# Fitting a nanobody to a DUF6894 domain

How does a binder cover a surface that mixes oily side chains with acidic ones? Hydrophobic groups favour burial, while carboxylates resist losing their water unless they receive a hydrogen bond or an opposite charge in return. The site considered here, on a DUF6894 domain-containing protein from Methylobacterium, presents both kinds of chemistry.

Target sequence: MTRFFFDVCSENERISDLEGSFCGNVGLAYREARQMISQMLSAPNETGFDWTAWWVEVMYPDRTTVFRVPFTMASAAG

Starting nanobody: EVQLVESGGGLVQPGGSLTLSCAASGSISEFNLMAWYRQAPGKKRELVAEIKRDGSTKYMDSVKGRFTISRDNAKNSVYLQMNSLRAEDTAVYYCAAVKLVLAWGPDEHWGQGTLVTVSS

The two are predicted to dock like this:
């Protein structure tokens, strides 16, 4: 079990995950990131908020990046 | 619960100007995006202008060069300066704010609207 942090990012914005989540390994952290994106894309979006240039940045507790998951990769890319 | 209240709508002649204001009941710095939408009778609501937290802006094509969105975080307000108004700009204008919530997506807030009528 390792604590991972899942920031939601764009080029100029970052929504920091201050609590983190425990995952058994990097593969499970990847699935958690994809599930997070799927949930966020499924929310009501009357404003038409554009996720195209956004990603989830998955990090270790020391804030070093493990990997990034683009929002376009986790859904039907437009 | 942040509330958004629009003001500044009214009757104006073609070629005229208006400034719309959107006052928030709380801090607007928490929102990733604030925007103006408009809805004319019998039409769908459409994005007019948006401003992101980083200050970047986007405009619909028909208003580029005529409208300017701006933000004043100290006054918790967003503005739409409308110049060179045309009859087709007649609509109810709505202020909207979006807060991105981790794992939940966009949390959207809407104002009640302010009417702009462009008529000679």
């Amino acid at each position: 079990m390792t604590r991972f942090f899942f920031d939601v990012c764009s080029e100029n914005e970052r929504i920091s995950d201050l609590e983190g989540s425990f995952c058994g390994n990097v593969g499970l952290a990847y699935r958690e990131a994809r599930q997070m994106i799927s949930q966020m894309l499924s929310a009501p979006n009357e404003t038409g908020f554009d996720w195209t240039a956004w990603w989830v940045e998955v990090m270790y507790p020391d804030r070093t990046t493990v990997f990034r998951v683009p929002f376009t990769m986790a859904s039907a890319a437009g | 619960e942040v509330q958004l209240v629009e003001s500044g709508g009214g009757l104006v002649q073609p070629g005229g100007s208006l400034t719309l204001s959107c006052a928030a009941s709380g801090s607007i710095s928490e929102f990733n995006l604030m925007a103006w939408y408009r809805q004319a009778p019998g039409k769908k609501r459409e994005l007019v202008a948006e401003i992101k937290r980083d200050g970047s802006t986007k405009y619909m094509d028909s208003v580029k060069g005529r409208f300017t969105i701006s933000r004043d975080n100290a006054k918790n307000s967003v503005y739409l300066q409308m110049n060179s108004l045309r009859a087709e700009d007649t609509a109810v204008y709505y202020c909207a704010a979006v807060k991105l919530v981790l794992a939940w997506g966009p949390d959207e807030h809407w104002g009640q609207g302010t009417l702009v009528t462009v008529s000679s």

All the structures and binding effects described here come from computational prediction, and none has been measured in a laboratory. Residues are numbered sequentially along each chain, without an antibody numbering scheme. Each design is built from and compared with the parent, meaning the best design so far.

## R53→Q and E108→I

Q: Is the design with R53→Q and E108→I predicted to bind the target more strongly?

A: No, it is predicted to bind more weakly, and the parent stays. The binder's R53, in CDR2, only grazes target E13, but E108 in CDR3 hydrogen-bonds to the backbone of target E46 and T47 and to the T47 side chain. Isoleucine's side chain cannot make those bonds. That may explain the loss, although the design has no reliable modelled placement and neither substitution is tested alone.

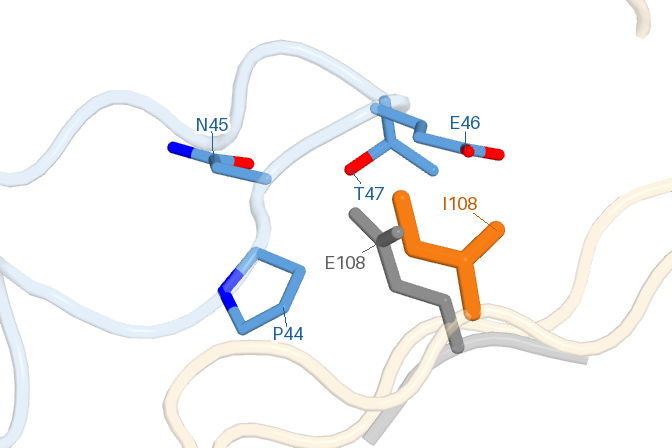
E108→I laid onto the parent's pose near target P44, N45, E46 and T47, with the old side chain gray, the new one orange and target residues blue. Here and below, any dashes link polar atoms that lie close in one sampled model; the text follows the consensus of the predictions, so the two can differ.

## D54→S and P106→L

Q: Are D54→S and P106→L an upgrade over the parent?

A: Yes, they are a large predicted upgrade, and this design becomes the parent. In CDR2, serine removes a negative charge near target E13 and rests against target N12. In CDR3, leucine keeps proline's contact with target N45 and also reaches the aromatic F49 and W51, while the binder's A103 gains contact with target M36. Relieved repulsion and added hydrophobic burial may both help, but their shares cannot be separated.

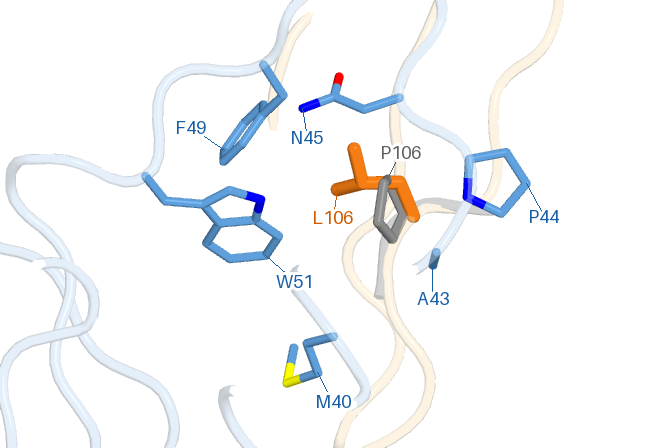
P106→L beside target N45, F49 and W51.

## N32→Y and V98→H

Q: If N32→Y and V98→H go into the binder, is the complex more or less stable?

A: Far less stable, by prediction, so neither is kept. In the parent, N32 of CDR1 hydrogen-bonds to target E13, and V98 of CDR3 lies against target T47. Two bulky rings may crowd these spots, but the design's placement is too uncertain to show it.

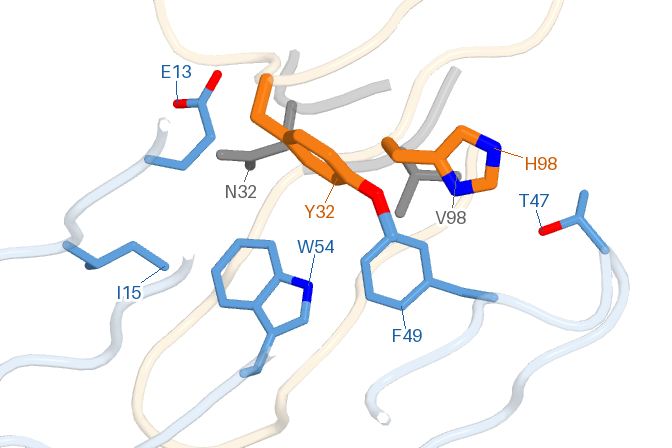
N32→Y and V98→H with target E13, I15, T47, F49 and W54.

## S54→G and L100→Y

Q: Does pairing S54→G with L100→Y favour or disfavour binding?

A: It strongly disfavours predicted binding, and the parent stands. The binder's L100, in CDR3, sits among target I15, F49, W51 and W54. Tyrosine loses W51 and hydrogen-bonds to target E13, which gains a salt bridge to binder K52 but loses its bond to binder N32. Glycine gives up target N12, and binder L106 leaves target N45. The new polar contacts seem not to repay these combined losses.

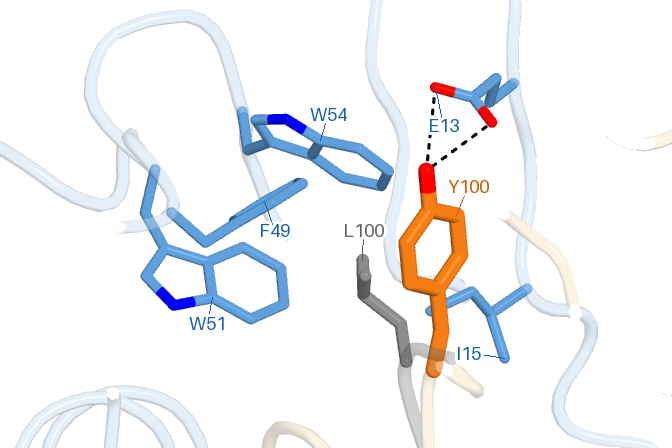
L100→Y among target E13, I15, F49, W51 and W54.

## L102→P

Q: Is the L102→P design predicted to bind more strongly?

A: No, its modelled binding is weaker, so leucine stays. This CDR3 side chain spans target V8, I15, D17 and M36, whereas proline reaches only V8 and I15. The binder's S54 and A103 also lose their contacts with target N12 and M36, respectively. Proline probably covers too little surface, and its rigid backbone may reshape the loop.

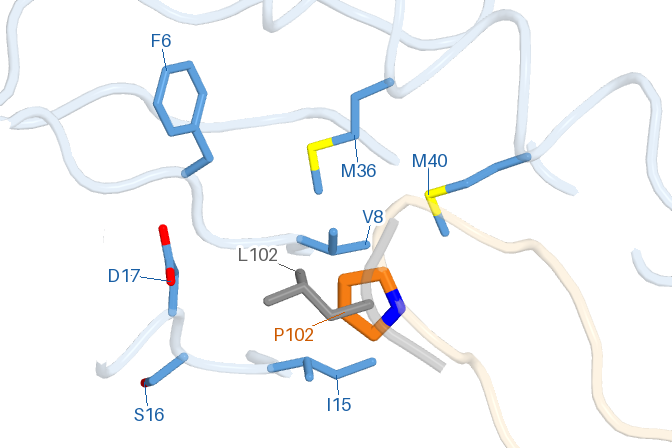
L102→P near target V8, I15, D17 and M36.

## A103→R

Q: Is A103→R an upgrade over the parent for binding?

A: Yes, it is a predicted upgrade and is carried forward. Alanine at this CDR3 position touches only target M36. Arginine keeps that contact, hydrogen-bonds to target S21 and forms a salt bridge with target E32. Its hydrocarbon stem and charged tip appear well suited to a methionine with polar neighbours.

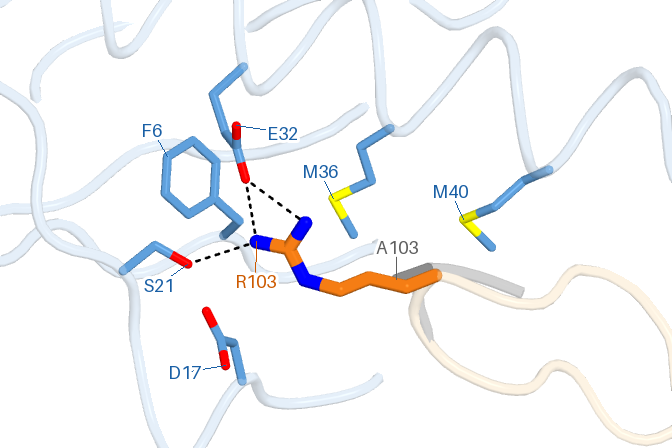
A103→R with target S21, E32 and M36.

## G105→S

Q: With G105→S in the binder, is the complex more or less stable?

A: Much less stable in the prediction, so glycine remains. G105 of CDR3 only brushes target M40 and A43, and the serine design finds no dependable binding position, so contacts do not explain the size of the loss. The loop may need a backbone shape that favours glycine, or there may be no room for a side chain.

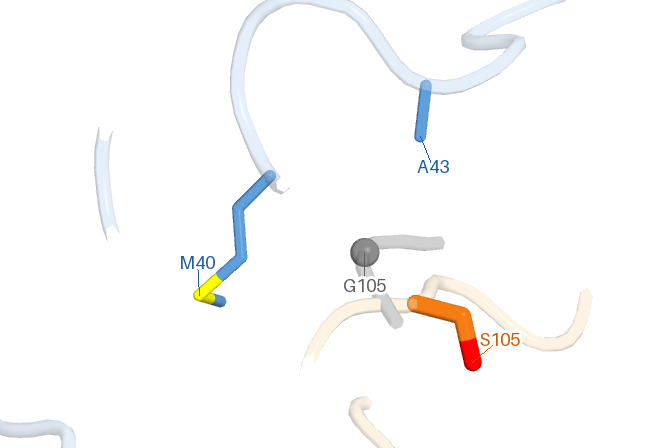
G105→S next to target M40 and A43.

## W104→Y and L106→K

Q: Do W104→Y and L106→K together favour or disfavour binding?

A: They heavily disfavour computed binding and are dropped. Tyrosine, like tryptophan, merely skims target Q39, M40 and A43. Lysine hydrogen-bonds to target N45 and the P44 backbone and still meets F49, but it loses leucine's contact with W51. Binder V98 gains contact with target F49. Placing a charge against the aromatic patch is a likely cost, though the pair does not isolate it.

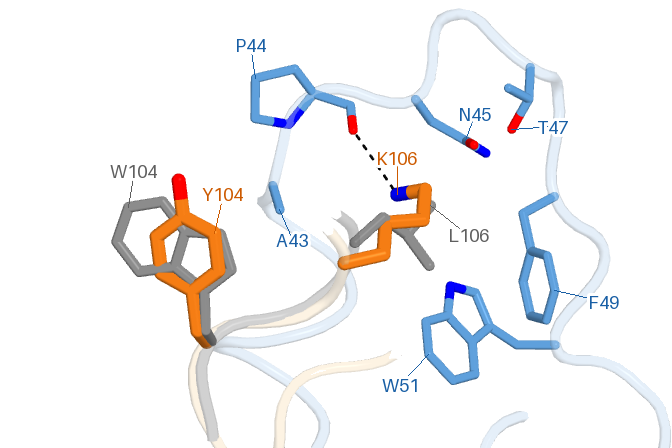
L106→K and W104→Y with target P44, N45, F49 and W51.

## K52→R

Q: Is the K52→R design expected to bind more strongly?

A: No, its predicted binding is comparable, and the parent keeps lysine. K52 in CDR2 scarcely reaches target E13, while arginine forms a salt bridge with it. Pairing charges means partly stripping them of water, which may cancel the benefit here.

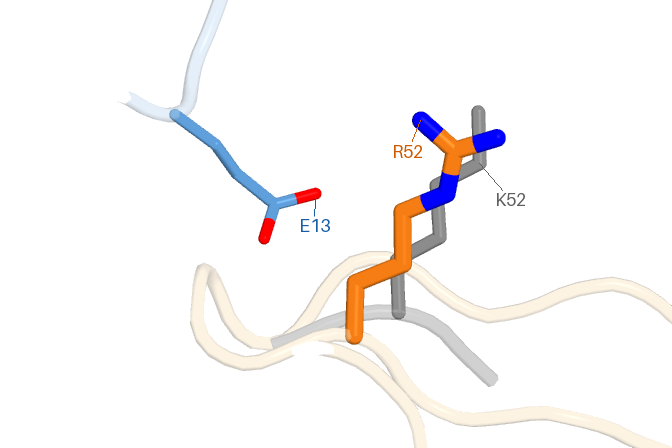
K52→R beside target E13.

## L100→A and L102→V

Q: Are L100→A and L102→V an upgrade over the parent?

A: No, they are a predicted sideways move and are not adopted. Alanine keeps target W51 but loses I15, F49 and W54, while valine retains all of L102's partners. Elsewhere, binder V98 picks up target F49, and binder R103 loses its salt bridge to target E32. The contacts do not fully explain why so much trimming is tolerated.

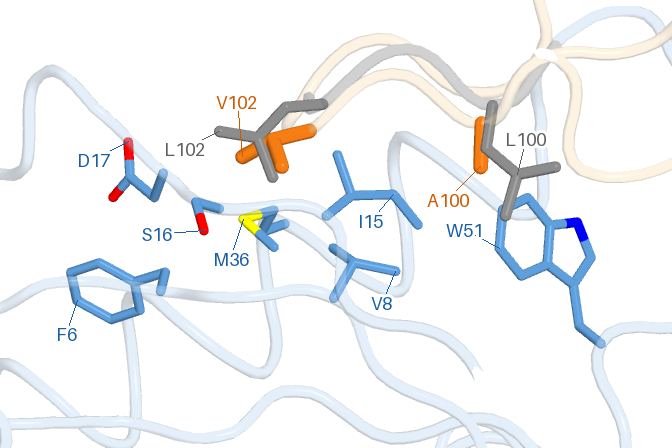
L100→A and L102→V near target V8, I15, D17, M36 and W51.

## L106→W

Q: If L106→W goes into the binder, does the complex become more or less stable?

A: It is predicted to become far less stable, so leucine is retained. Leucine fits against target N45, F49 and W51, whereas the tryptophan design cannot be placed with confidence. The broad, rigid ring is plausibly too large for the space, despite being hydrophobic.

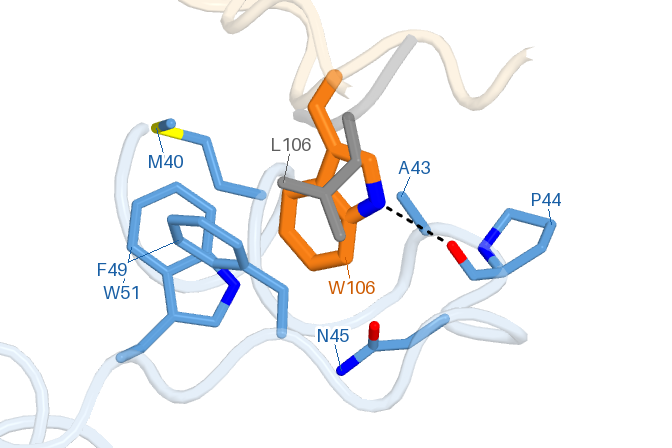
L106→W beside target N45, F49 and W51.

## G105→K and E108→D

Q: Does combining G105→K with E108→D favour or disfavour binding?

A: It sharply disfavours modelled binding, and the parent is unchanged. Lysine adds bulk where glycine lightly meets target M40 and A43. Aspartate keeps glutamate's charge but may be too short to hydrogen-bond to target E46 and T47. No trustworthy pose emerges, and since even serine is costly at 105, the loss cannot be pinned on aspartate.

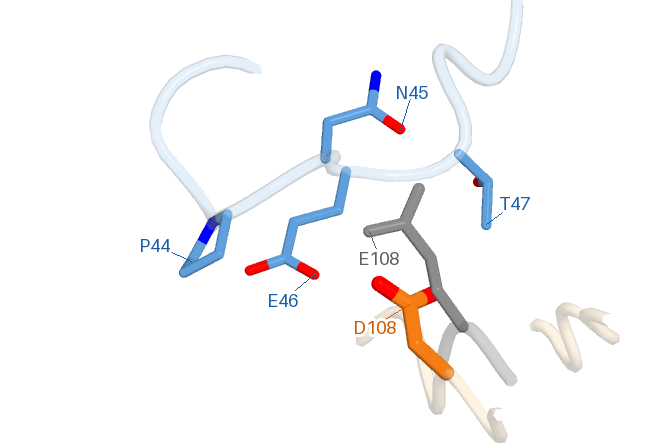
E108→D near target P44, N45, E46 and T47.

## L100→V

Q: Is the L100→V design predicted to bind the target more strongly?

A: Yes, its computed binding is stronger, and it becomes the parent. Valine keeps leucine's contacts with target I15, F49, W51 and W54, and the nearby binder residue V98 now reaches F49 too. A compact, branched side chain may let the loop settle more snugly while covering surface that alanine leaves untouched.

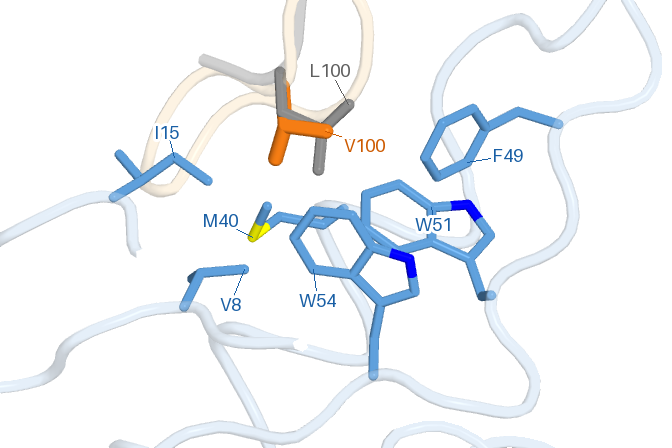
L100→V among target I15, F49, W51 and W54.

## L102→I

Q: Is L102→I an upgrade for binding?

A: No, the prediction makes it a sideways move, and leucine stays. Isoleucine holds on to target V8, D17 and M36 but loses I15, while binder R103 gains a salt bridge to target D17. Together with the valine and proline designs, this suggests that the position accepts several branched hydrophobic side chains more readily than a backbone ring.

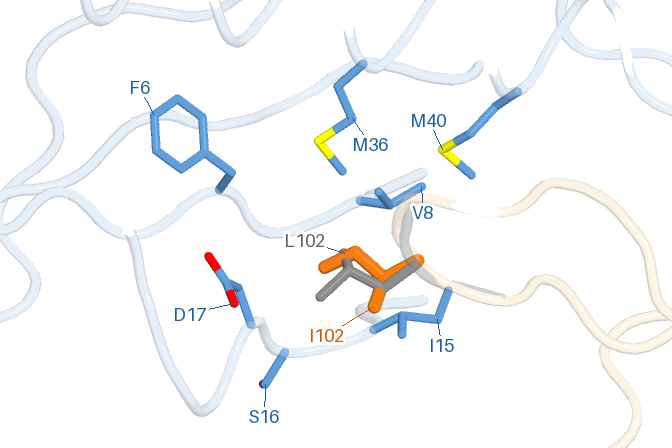
L102→I with target V8, I15, D17 and M36.

## R103→S and G105→V

Q: With R103→S and G105→V, is the complex more or less stable?

A: Far less stable, as modelled, and both are set aside. Serine cannot reproduce arginine's salt bridge to target E32, and valine adds bulk where glycine grazes target M40, A43 and W51. The new contacts are uncertain and either substitution could contribute, although the result matches the other replacements of G105.

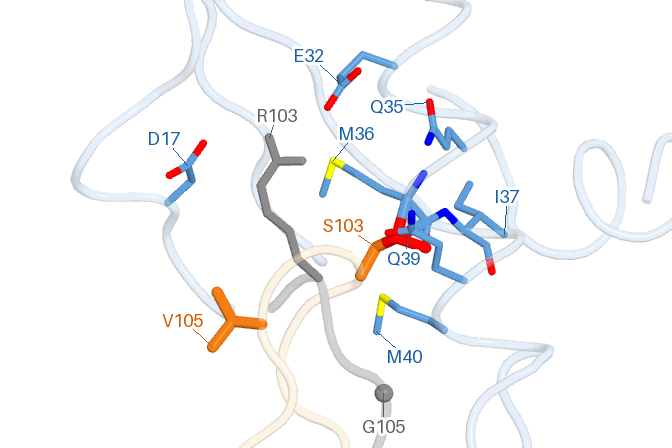
R103→S and G105→V near target D17, E32, M36 and M40.

## V98→K

Q: Does V98→K favour or disfavour binding to the target?

A: It greatly disfavours predicted binding, so valine remains. Lysine keeps valine's contacts with target T47 and F49 and adds a hydrogen bond to T47, while binder S54 loses target N12. That bond is probably poor compensation for partly burying a charge beside an aromatic ring.

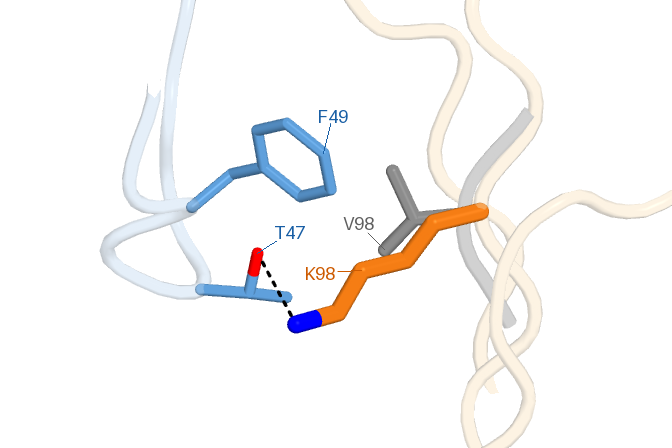
V98→K beside target T47 and F49.

## N32→K

Q: Is the N32→K design predicted to bind more strongly?

A: No, it is expected to bind much more weakly and is not kept. Lysine replaces asparagine's hydrogen bond to target E13 with a salt bridge and also lies against target I15 and W54. The binder's S54 loses target N12. The extra contacts look attractive, but they may bring a long, charged side chain too close to the hydrophobic patch.

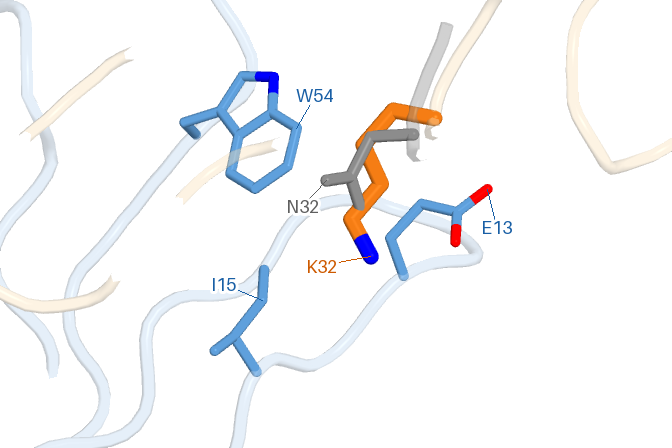
N32→K with target E13, I15 and W54.

## W104→Q

Q: Is W104→Q an upgrade over the parent?

A: No, it is a sideways move in predicted binding, and tryptophan stays. Both side chains make only glancing contact with target Q39, M40 and A43. Despite its size and its place in CDR3, the tryptophan seems to contribute little to the interface.

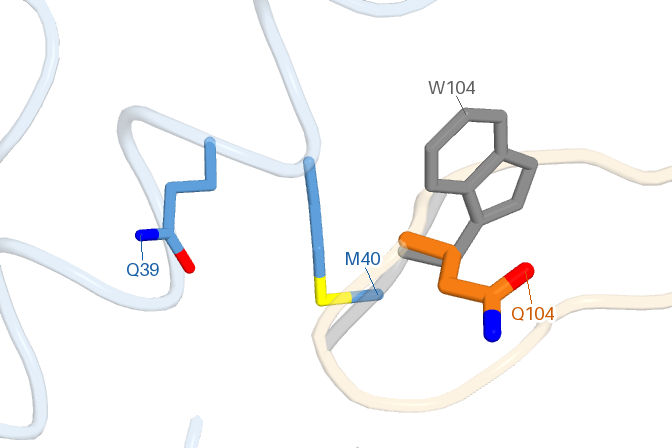
W104→Q near target Q39 and M40.

## R103→I

Q: If R103→I goes into the binder, is the complex more or less stable?

A: Less stable, by prediction, so arginine is retained. Isoleucine still touches target M36 but gives up the hydrogen bond to S21 and the salt bridge to E32. Since alanine also touches M36 and also trails arginine, the advantage probably comes from arginine's polar tip.

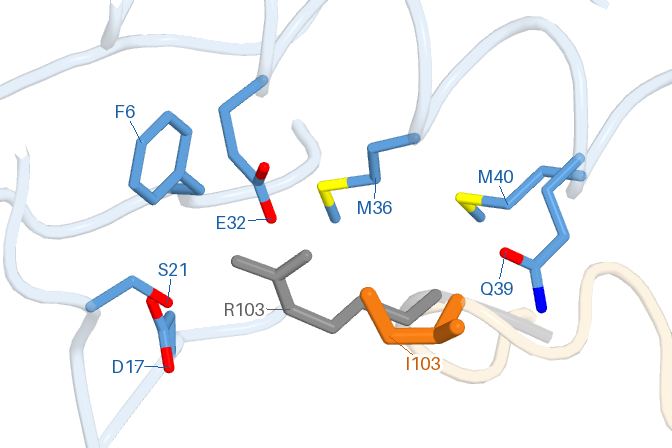
R103→I with target S21, E32 and M36.

## The design with D54→S, L100→V, A103→R and P106→L

The best design overall carries these four substitutions. Its interface is modelled with confidence, and it is predicted to bind far better than the starting nanobody.

Final sequence: EVQLVESGGGLVQPGGSLTLSCAASGSISEFNLMAWYRQAPGKKRELVAEIKRSGSTKYMDSVKGRFTISRDNAKNSVYLQMNSLRAEDTAVYYCAAVKVVLRWGLDEHWGQGTLVTVSS

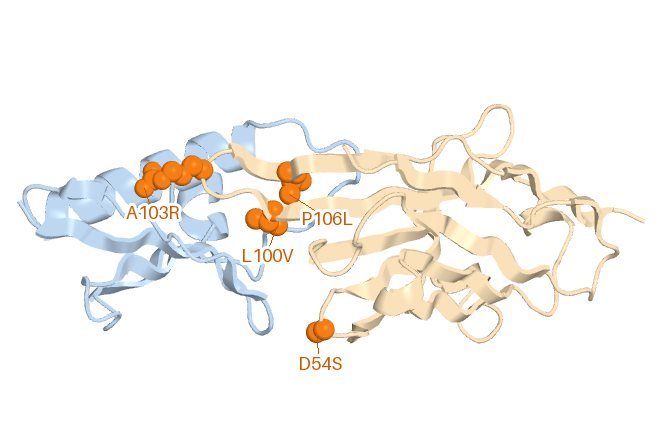
The whole final complex, with the target pale blue, the binder pale orange and the side chains that differ from the start as orange spheres.

## What this target wants from a binder

The predictions favour a CDR3 that covers the hydrophobic surface with moderately sized aliphatic side chains. Binder V100 sits among target I15, F49, W51 and W54, with binder V98 and L106 sharing F49. Binder L102 covers target V8, I15 and M36, and isoleucine serves about as well there. Glycine is favoured at binder position 105, whereas 104 needs no aromatic ring.

Around this core, the favoured designs supply polar partners. Binder R103 reaches target S21 and E32, and binder N32 and R53 engage target E13. A small, neutral serine at binder position 54 avoids placing another acid near E13, though it is only introduced alongside L106. Binder E108 and the framework residues Y37 and W110 hold the target loop at E46 and T47, but their individual contributions are untested.

The predictions argue against lysine at binder positions 32 and 98, proline at 102, any of the tested side chains at 105 and tryptophan at 106. Paired substitutions also cast doubt on rings at 32, 98 and 100 and on lysine at 106. An added hydrogen bond or salt bridge is not enough by itself, and it appears most useful where it leaves the hydrophobic fit undisturbed.